Student: The target is the thiamine biosynthesis protein ThiS from Streptomycetaceae.
Target sequence: MSASKTASTTGPMTVSVNGEPRQLPGGTTLDLLVAELTPARSGVAAAVNEQVVPRGQWPATPLDDGDRVEVLTAVQGG
Starting nanobody, the binder, numbered sequentially along the chain: QVQLQESGGGLVQPGGSLRLSCTASESSSSIILMGWYRQISGKERELVARIWIVGGRTDYSDSVKGRFTITRDNTKNTVYLQMNSLKRGDTAVYYCNAWLRLGPGLEEIWGQGTQVTVSS
Everything said here about structure, and about which version binds better, is computed; none of it is measured. First, how does a candidate with L33->E and R101->Y compare with the working design in its affinity for the target?

Tutor: It is predicted to fall short. In the working design, the binder's L33, in CDR1, rests against the target's P25, while R101, in CDR3, forms a salt bridge with the target's E36. The candidate has no reliable modelled pose, so its new contacts are unknown. A likely reason is lost chemistry: E33 puts a charge beside a greasy proline, and Y101 can't pair its charge with E36. The two mutations came together, so neither can be blamed alone. The working design stays.

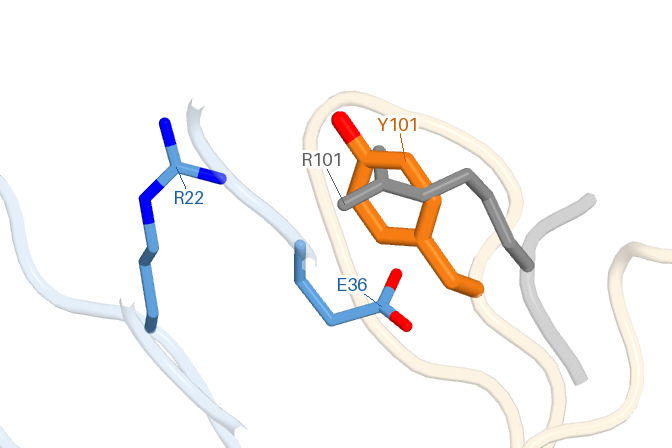
Close-up of R101->Y laid onto the earlier design's pose, with the old side chain in gray, the new one in orange and the target's R22 and E36 in blue. The close-ups each come from a single predicted structure, whose polar contacts are dashed; some don't hold up in repeat predictions, and the text doesn't count them.

Student: How would binding shift if the binder took on R50->S?

Tutor: It would likely weaken, by the prediction. R50 is in CDR2, and its side chain hydrogen-bonds to the backbone of the target's G26. The serine version again lacks a trustworthy pose. Serine is much shorter and uncharged, so it probably can't replace that reach. The starting sequence is still the working design.

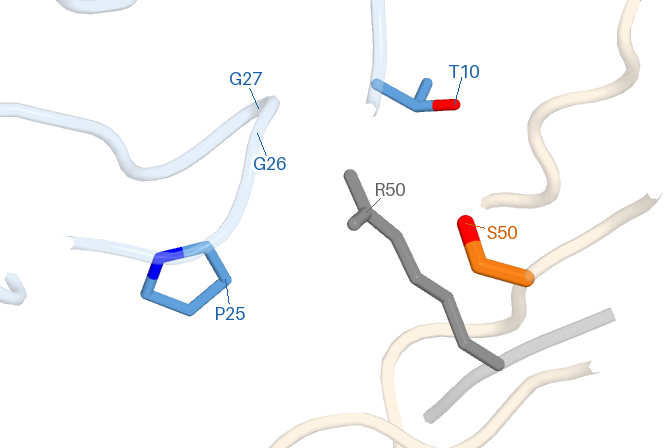
Close-up of R50->S, with the target's T10, P25, G26 and G27.

Student: True or false: R57->Q together with R101->Q strengthens binding.

Tutor: False; binding is predicted to get weaker. R57, in CDR2, hydrogen-bonds through its side chain to the backbone of the target's G27, and R101 has its salt bridge with E36. Glutamine is polar but neutral, so the likeliest loss is the charge pairing with E36. No dependable pose shows what either glutamine does, and the pair doesn't separate their effects. The candidate is dropped.

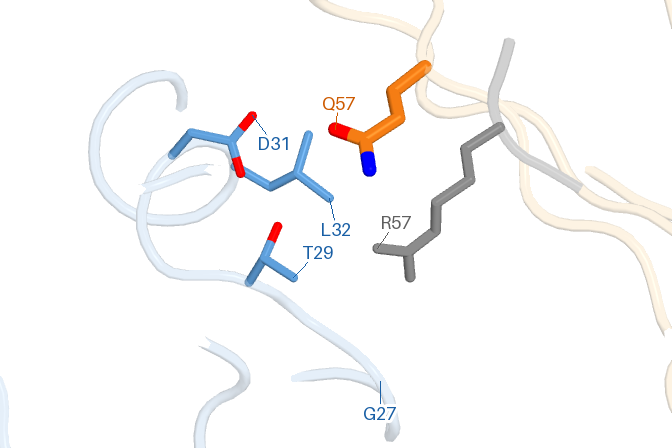
Close-up of R57->Q, with the target's G27, T29, D31 and L32.

Student: Would a candidate with I32->K and W99->I bind better or worse than the working design?

Tutor: Worse, according to the prediction. W99, in CDR3, covers a patch made of the target's P12, Q23, L24 and P25. I32, in CDR1, only grazes P25 and E36. Isoleucine is still greasy, but it is smaller than tryptophan and has no aromatic ring, so it probably covers less of that patch. The pose is too uncertain to show where K32 goes, and its share of the result is unknown. The working design is unchanged.

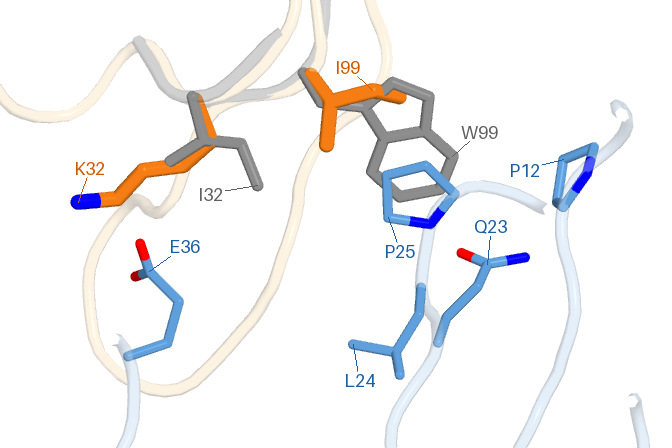
Close-up of W99->I and I32->K laid onto the earlier design's pose, with the target's P12, Q23, L24, P25 and E36.

Student: R101 has been replaced twice, each time with a partner mutation. Would R101->L on its own help or hurt?

Tutor: Hurt, the model says. This one isolates the position. Leucine is greasy and uncharged, so the salt bridge with the target's E36 can't form, which is the probable reason for the drop. The new pose isn't reliable enough to say what L101 touches instead. R101 stays.

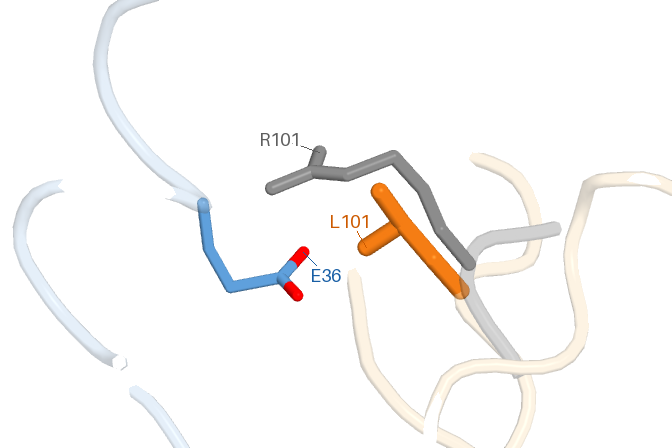
Close-up of R101->L, with the target's E36.

Student: And W99 alone: how does W99->D compare with the working design?

Tutor: It is expected to fall short. The tryptophan's broad surface against P12, Q23, L24 and P25 is replaced by a small, negatively charged side chain. Such a group is a poor match for a patch rich in proline and leucine, which probably explains the loss, though no confident pose confirms it. W99 is kept.

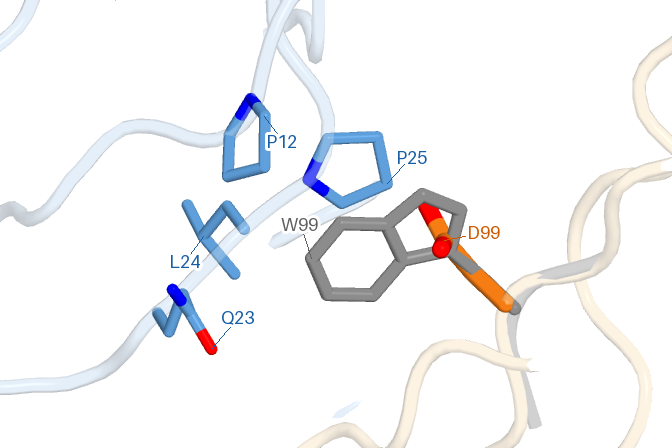
Close-up of W99->D laid onto the earlier design's pose, with the target's P12, Q23, L24 and P25.

Student: How would binding shift with I31->F and V54->R?

Tutor: It would probably strengthen. Residue 31, in CDR1, has no lasting contact with the target as either isoleucine or phenylalanine. Position 54, in CDR2, does change: V54 only brushes the target's L32, whereas R54 lies against A35. The longer side chain probably reaches more of the target. The contacts point towards R54, but the mutations were never separated, so F31 may matter too. Both are carried forward, and the working design now has F31 and R54.

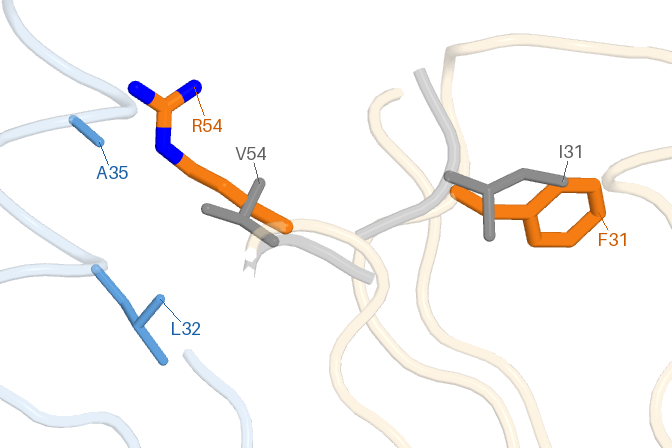
Close-up of V54->R and I31->F, with the target's L32 and A35.

Student: True or false: adding R50->S and L106->D to that design strengthens binding.

Tutor: False; binding is predicted to get much weaker. R50 still bonds to the backbone of G26 and now also sits against the target's T10. L106, in CDR3, lightly touches Q23, L24 and P25. The candidate would lose R50's reach and put a negative charge near greasy L24 and P25, a plausible double cost. R50->S alone was predicted to weaken the starting design, but how much L106->D adds is unknown, and the pose is unreliable. Neither is kept.

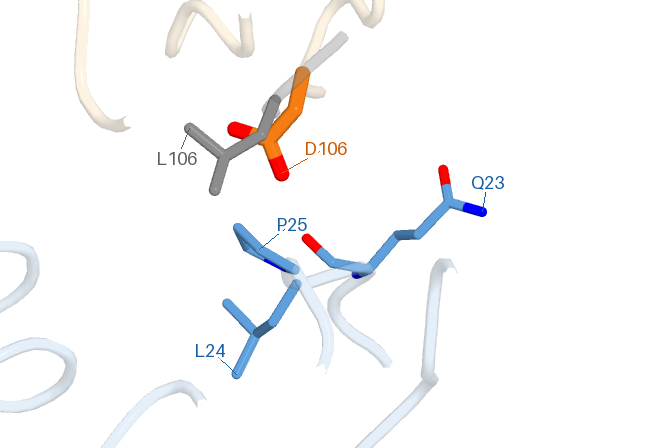
Close-up of L106->D laid onto the earlier design's pose, with the target's Q23, L24 and P25.

Student: Would I32->S make the binder better or worse than the working design?

Tutor: Neither; the prediction puts them about level. I32 now packs against the target's P25 and E36. S32 gives up that greasy contact but hydrogen-bonds to E36, and the binder's R54 gains a hydrogen bond to the backbone of A35. The polar gains may roughly offset the lost packing. With no clear advantage, I32 stays.

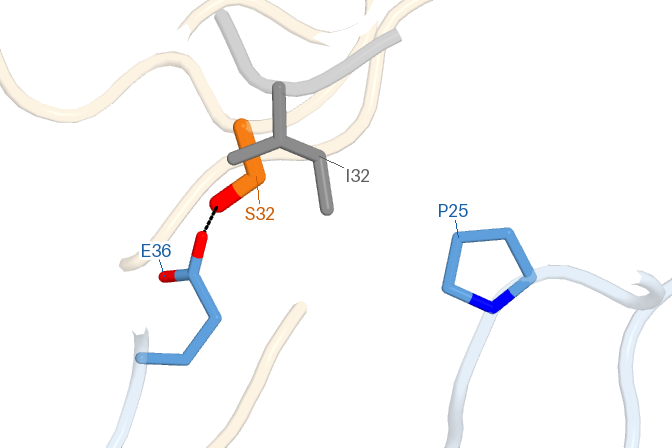
Close-up of I32->S, with the target's P25 and E36.

Student: Would G55->L help or hurt?

Tutor: Help, and by a large margin in the prediction. G55, in CDR2, has no side chain and no steady contact with the target. L55 packs against D31, L32 and A35, so filling that space with a greasy side chain is the likely source of the gain. Other contacts move as well: R57 now forms a salt bridge with the target's D31, and R101 packs against R22, although those two like charges sit close together. W99 lets go of Q23 and L24 but keeps P12 and P25. L55 joins F31 and R54 in the working design.

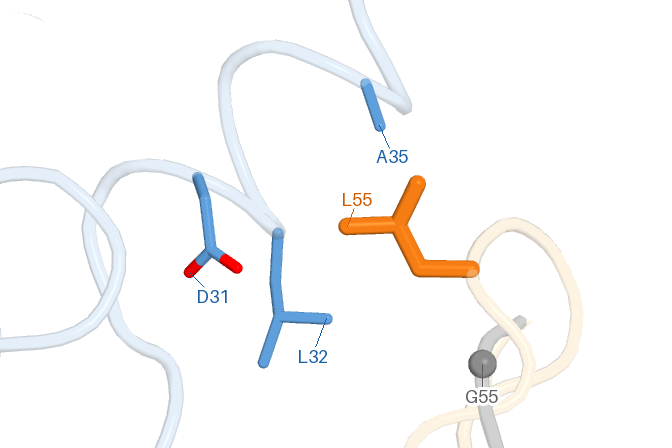
Close-up of G55->L, with the target's D31, L32 and A35.

Student: On this new design, how does a candidate with S28->I and R101->L compare?

Tutor: It is predicted to fall far short. S28, in CDR1, has no steady target contact, and neither does I28. R101 has more to lose than before: besides its salt bridge with E36, it packs on R22 and hydrogen-bonds to the backbone of Q23. L101 merely grazes R22. The binder's pose also shifts, and P104 and L106 lose their backbone hydrogen bonds with Q23. R54 picks up a salt bridge with E36, evidently not enough to compensate. Losing the arginine is a likely cause, but the part played by I28 is unclear. The working design stands.

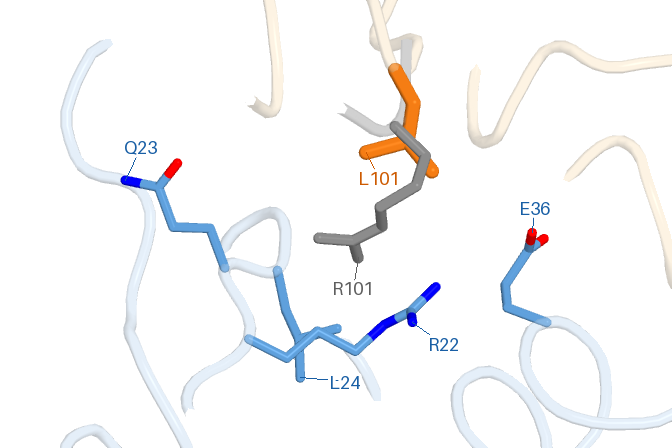
Close-up of R101->L, with the target's R22, Q23, L24 and E36.

Student: How would binding shift with S30->N and G105->D?

Tutor: It would probably not shift. Residue 30, in CDR1, has no steady contact with the target before or after. Residue 105, in CDR3, just skims Q23 both as glycine and as aspartate. With so little contact at either place, there is little to gain or lose. Neither mutation is adopted.

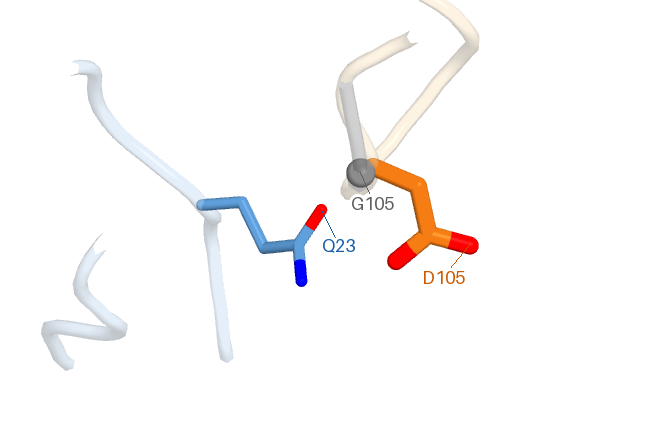
Close-up of G105->D, with the target's Q23.

Student: True or false: I32->V plus R57->H strengthens binding.

Tutor: False; binding is predicted to become much weaker. V32 still packs on the target's E36, as I32 did. R57, however, had a salt bridge with D31, a hydrogen bond to T29 and packing against L32, while H57 has no steady contact at all. Histidine is shorter and less reliably charged, so it probably can't hold D31. The pose shifts too: W99 regains Q23 and L24, but R101 loses R22 and its bond to the backbone of Q23. Suspicion falls on R57->H, though it wasn't tested alone. Both are rejected.

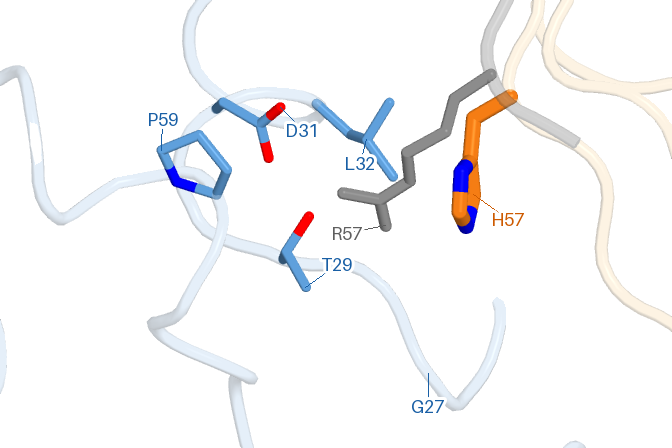
Close-up of R57->H, with the target's G27, T29, D31, L32 and P59.

Student: Would R101->L alone, now on the improved design, be better or worse?

Tutor: Worse, by the prediction, just as it was on the starting design. L101 only skims R22, Q23 and E36. R54 forms a salt bridge with E36 instead, yet the prediction still drops. Probably the leucine can't replace the arginine's charge and polar bonding. R101 remains.

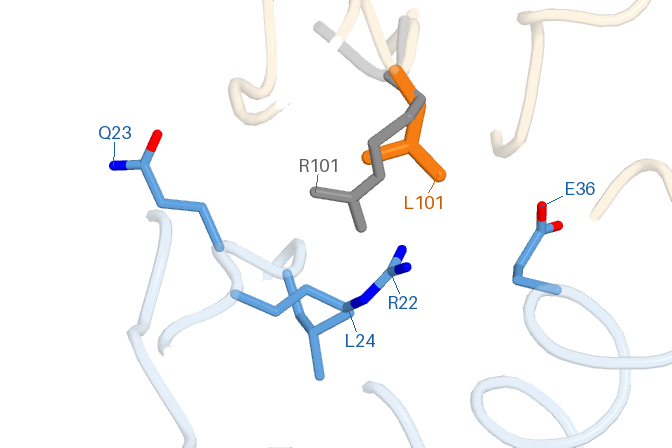
Close-up of R101->L, with the target's R22, Q23, L24 and E36.

Student: Would L55->E with P104->R help or hurt?

Tutor: Hurt, the model predicts. L55 packs on D31, L32 and A35, but E55 keeps only L32. Its negative charge is a poor neighbour for the acidic D31, a likely part of the cost. P104, in CDR3, shares a backbone hydrogen bond with Q23; R104's backbone bonds to R22 instead. W99 regains Q23 and L24, and R54 swaps A35 for a salt bridge with E36, without rescuing the candidate. The two mutations can't be separated, and the working design keeps L55 and P104.

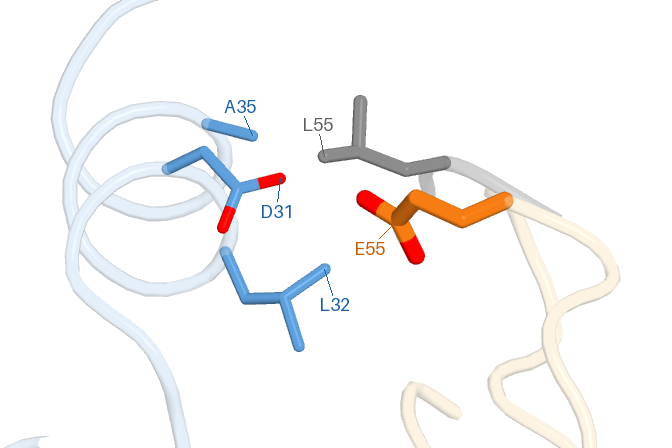
Close-up of L55->E, with the target's D31, L32 and A35.

Student: How does T58->I compare with the working design?

Tutor: It is predicted to fall short. Residue 58, in CDR2, has no steady target contact as threonine or isoleucine, so its own contacts don't explain the result. Changes appear elsewhere: W52 loses G27, and R101 loses R22 and the backbone of Q23, while L47 gains T10, W99 gains Q23 and R54 gains a salt bridge with E36. Why the balance is unfavorable isn't clear. T58 stays.

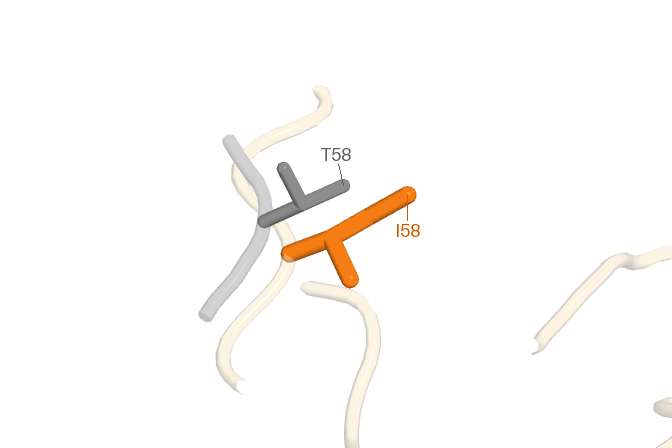
Close-up of T58->I, where no target residue is close enough to be drawn.

Student: How would binding shift with W52->S and R101->L?

Tutor: It would likely weaken, and by a lot. W52, in CDR2, packs across the target's P25, G27, T28 and L32. Serine is small and polar, so it probably leaves much of that surface uncovered. R101->L alone was predicted to be worse, but this pair fares far worse, which hints that W52 matters too. That is only a hint, as W52->S wasn't tried alone and the pose is unreliable. The working design is retained.

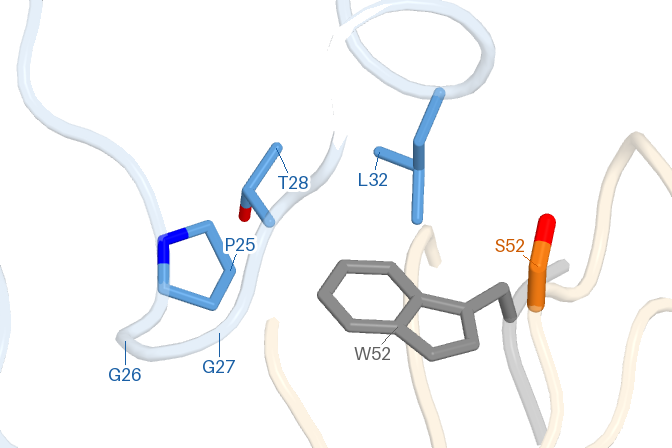
Close-up of W52->S, with the target's P25, G26, G27, T28 and L32.

Student: So which design comes out on top?

Tutor: The one with F31, R54 and L55, predicted to be far better than the start, with moderate confidence in its modelled interface.
Final binder sequence: QVQLQESGGGLVQPGGSLRLSCTASESSSSFILMGWYRQISGKERELVARIWIRLGRTDYSDSVKGRFTITRDNTKNTVYLQMNSLKRGDTAVYYCNAWLRLGPGLEEIWGQGTQVTVSS

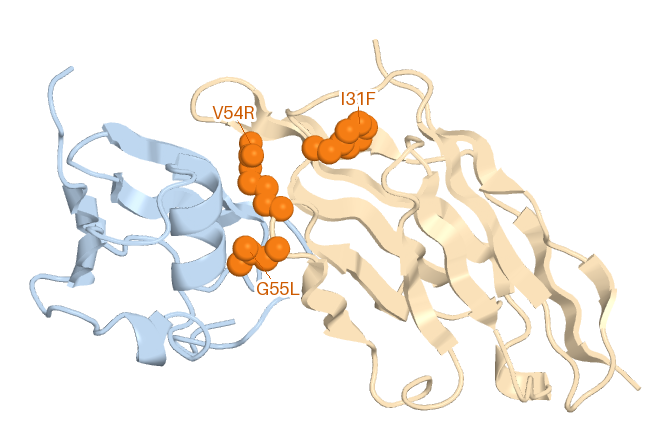
The whole final complex, with the target in pale blue, the binder in pale orange and the side chains that differ from the start as orange spheres.

Student: What does this target want from a binder?

Tutor: The predictions favor greasy surface framed by positive charge. The clearest case is position 101: keep arginine there to pair with E36, since leucine alone is worse on both designs where it was tried. Position 99 wants tryptophan over P12 and P25; aspartate alone is worse, and isoleucine did poorly alongside another mutation. Position 55 wants leucine against D31, L32 and A35, not bare glycine; glutamate also looks unwise, though it was tested only in a pair.

Position 50 favors arginine, which reaches the backbone of G26. Arginine at 57, near D31, and tryptophan at 52, over P25 and L32, look valuable too, but their replacements always came with other mutations. So did the acids at 33 and 106, so avoiding charge beside P25 and L24 is a sensible caution rather than a settled rule. R54 is favored, with its credit shared with F31.

Position 32 is more forgiving: serine does about as well as isoleucine. Asparagine at 30 and aspartate at 105 together change little. Finally, avoid isoleucine at 58, even though the contacts don't say why.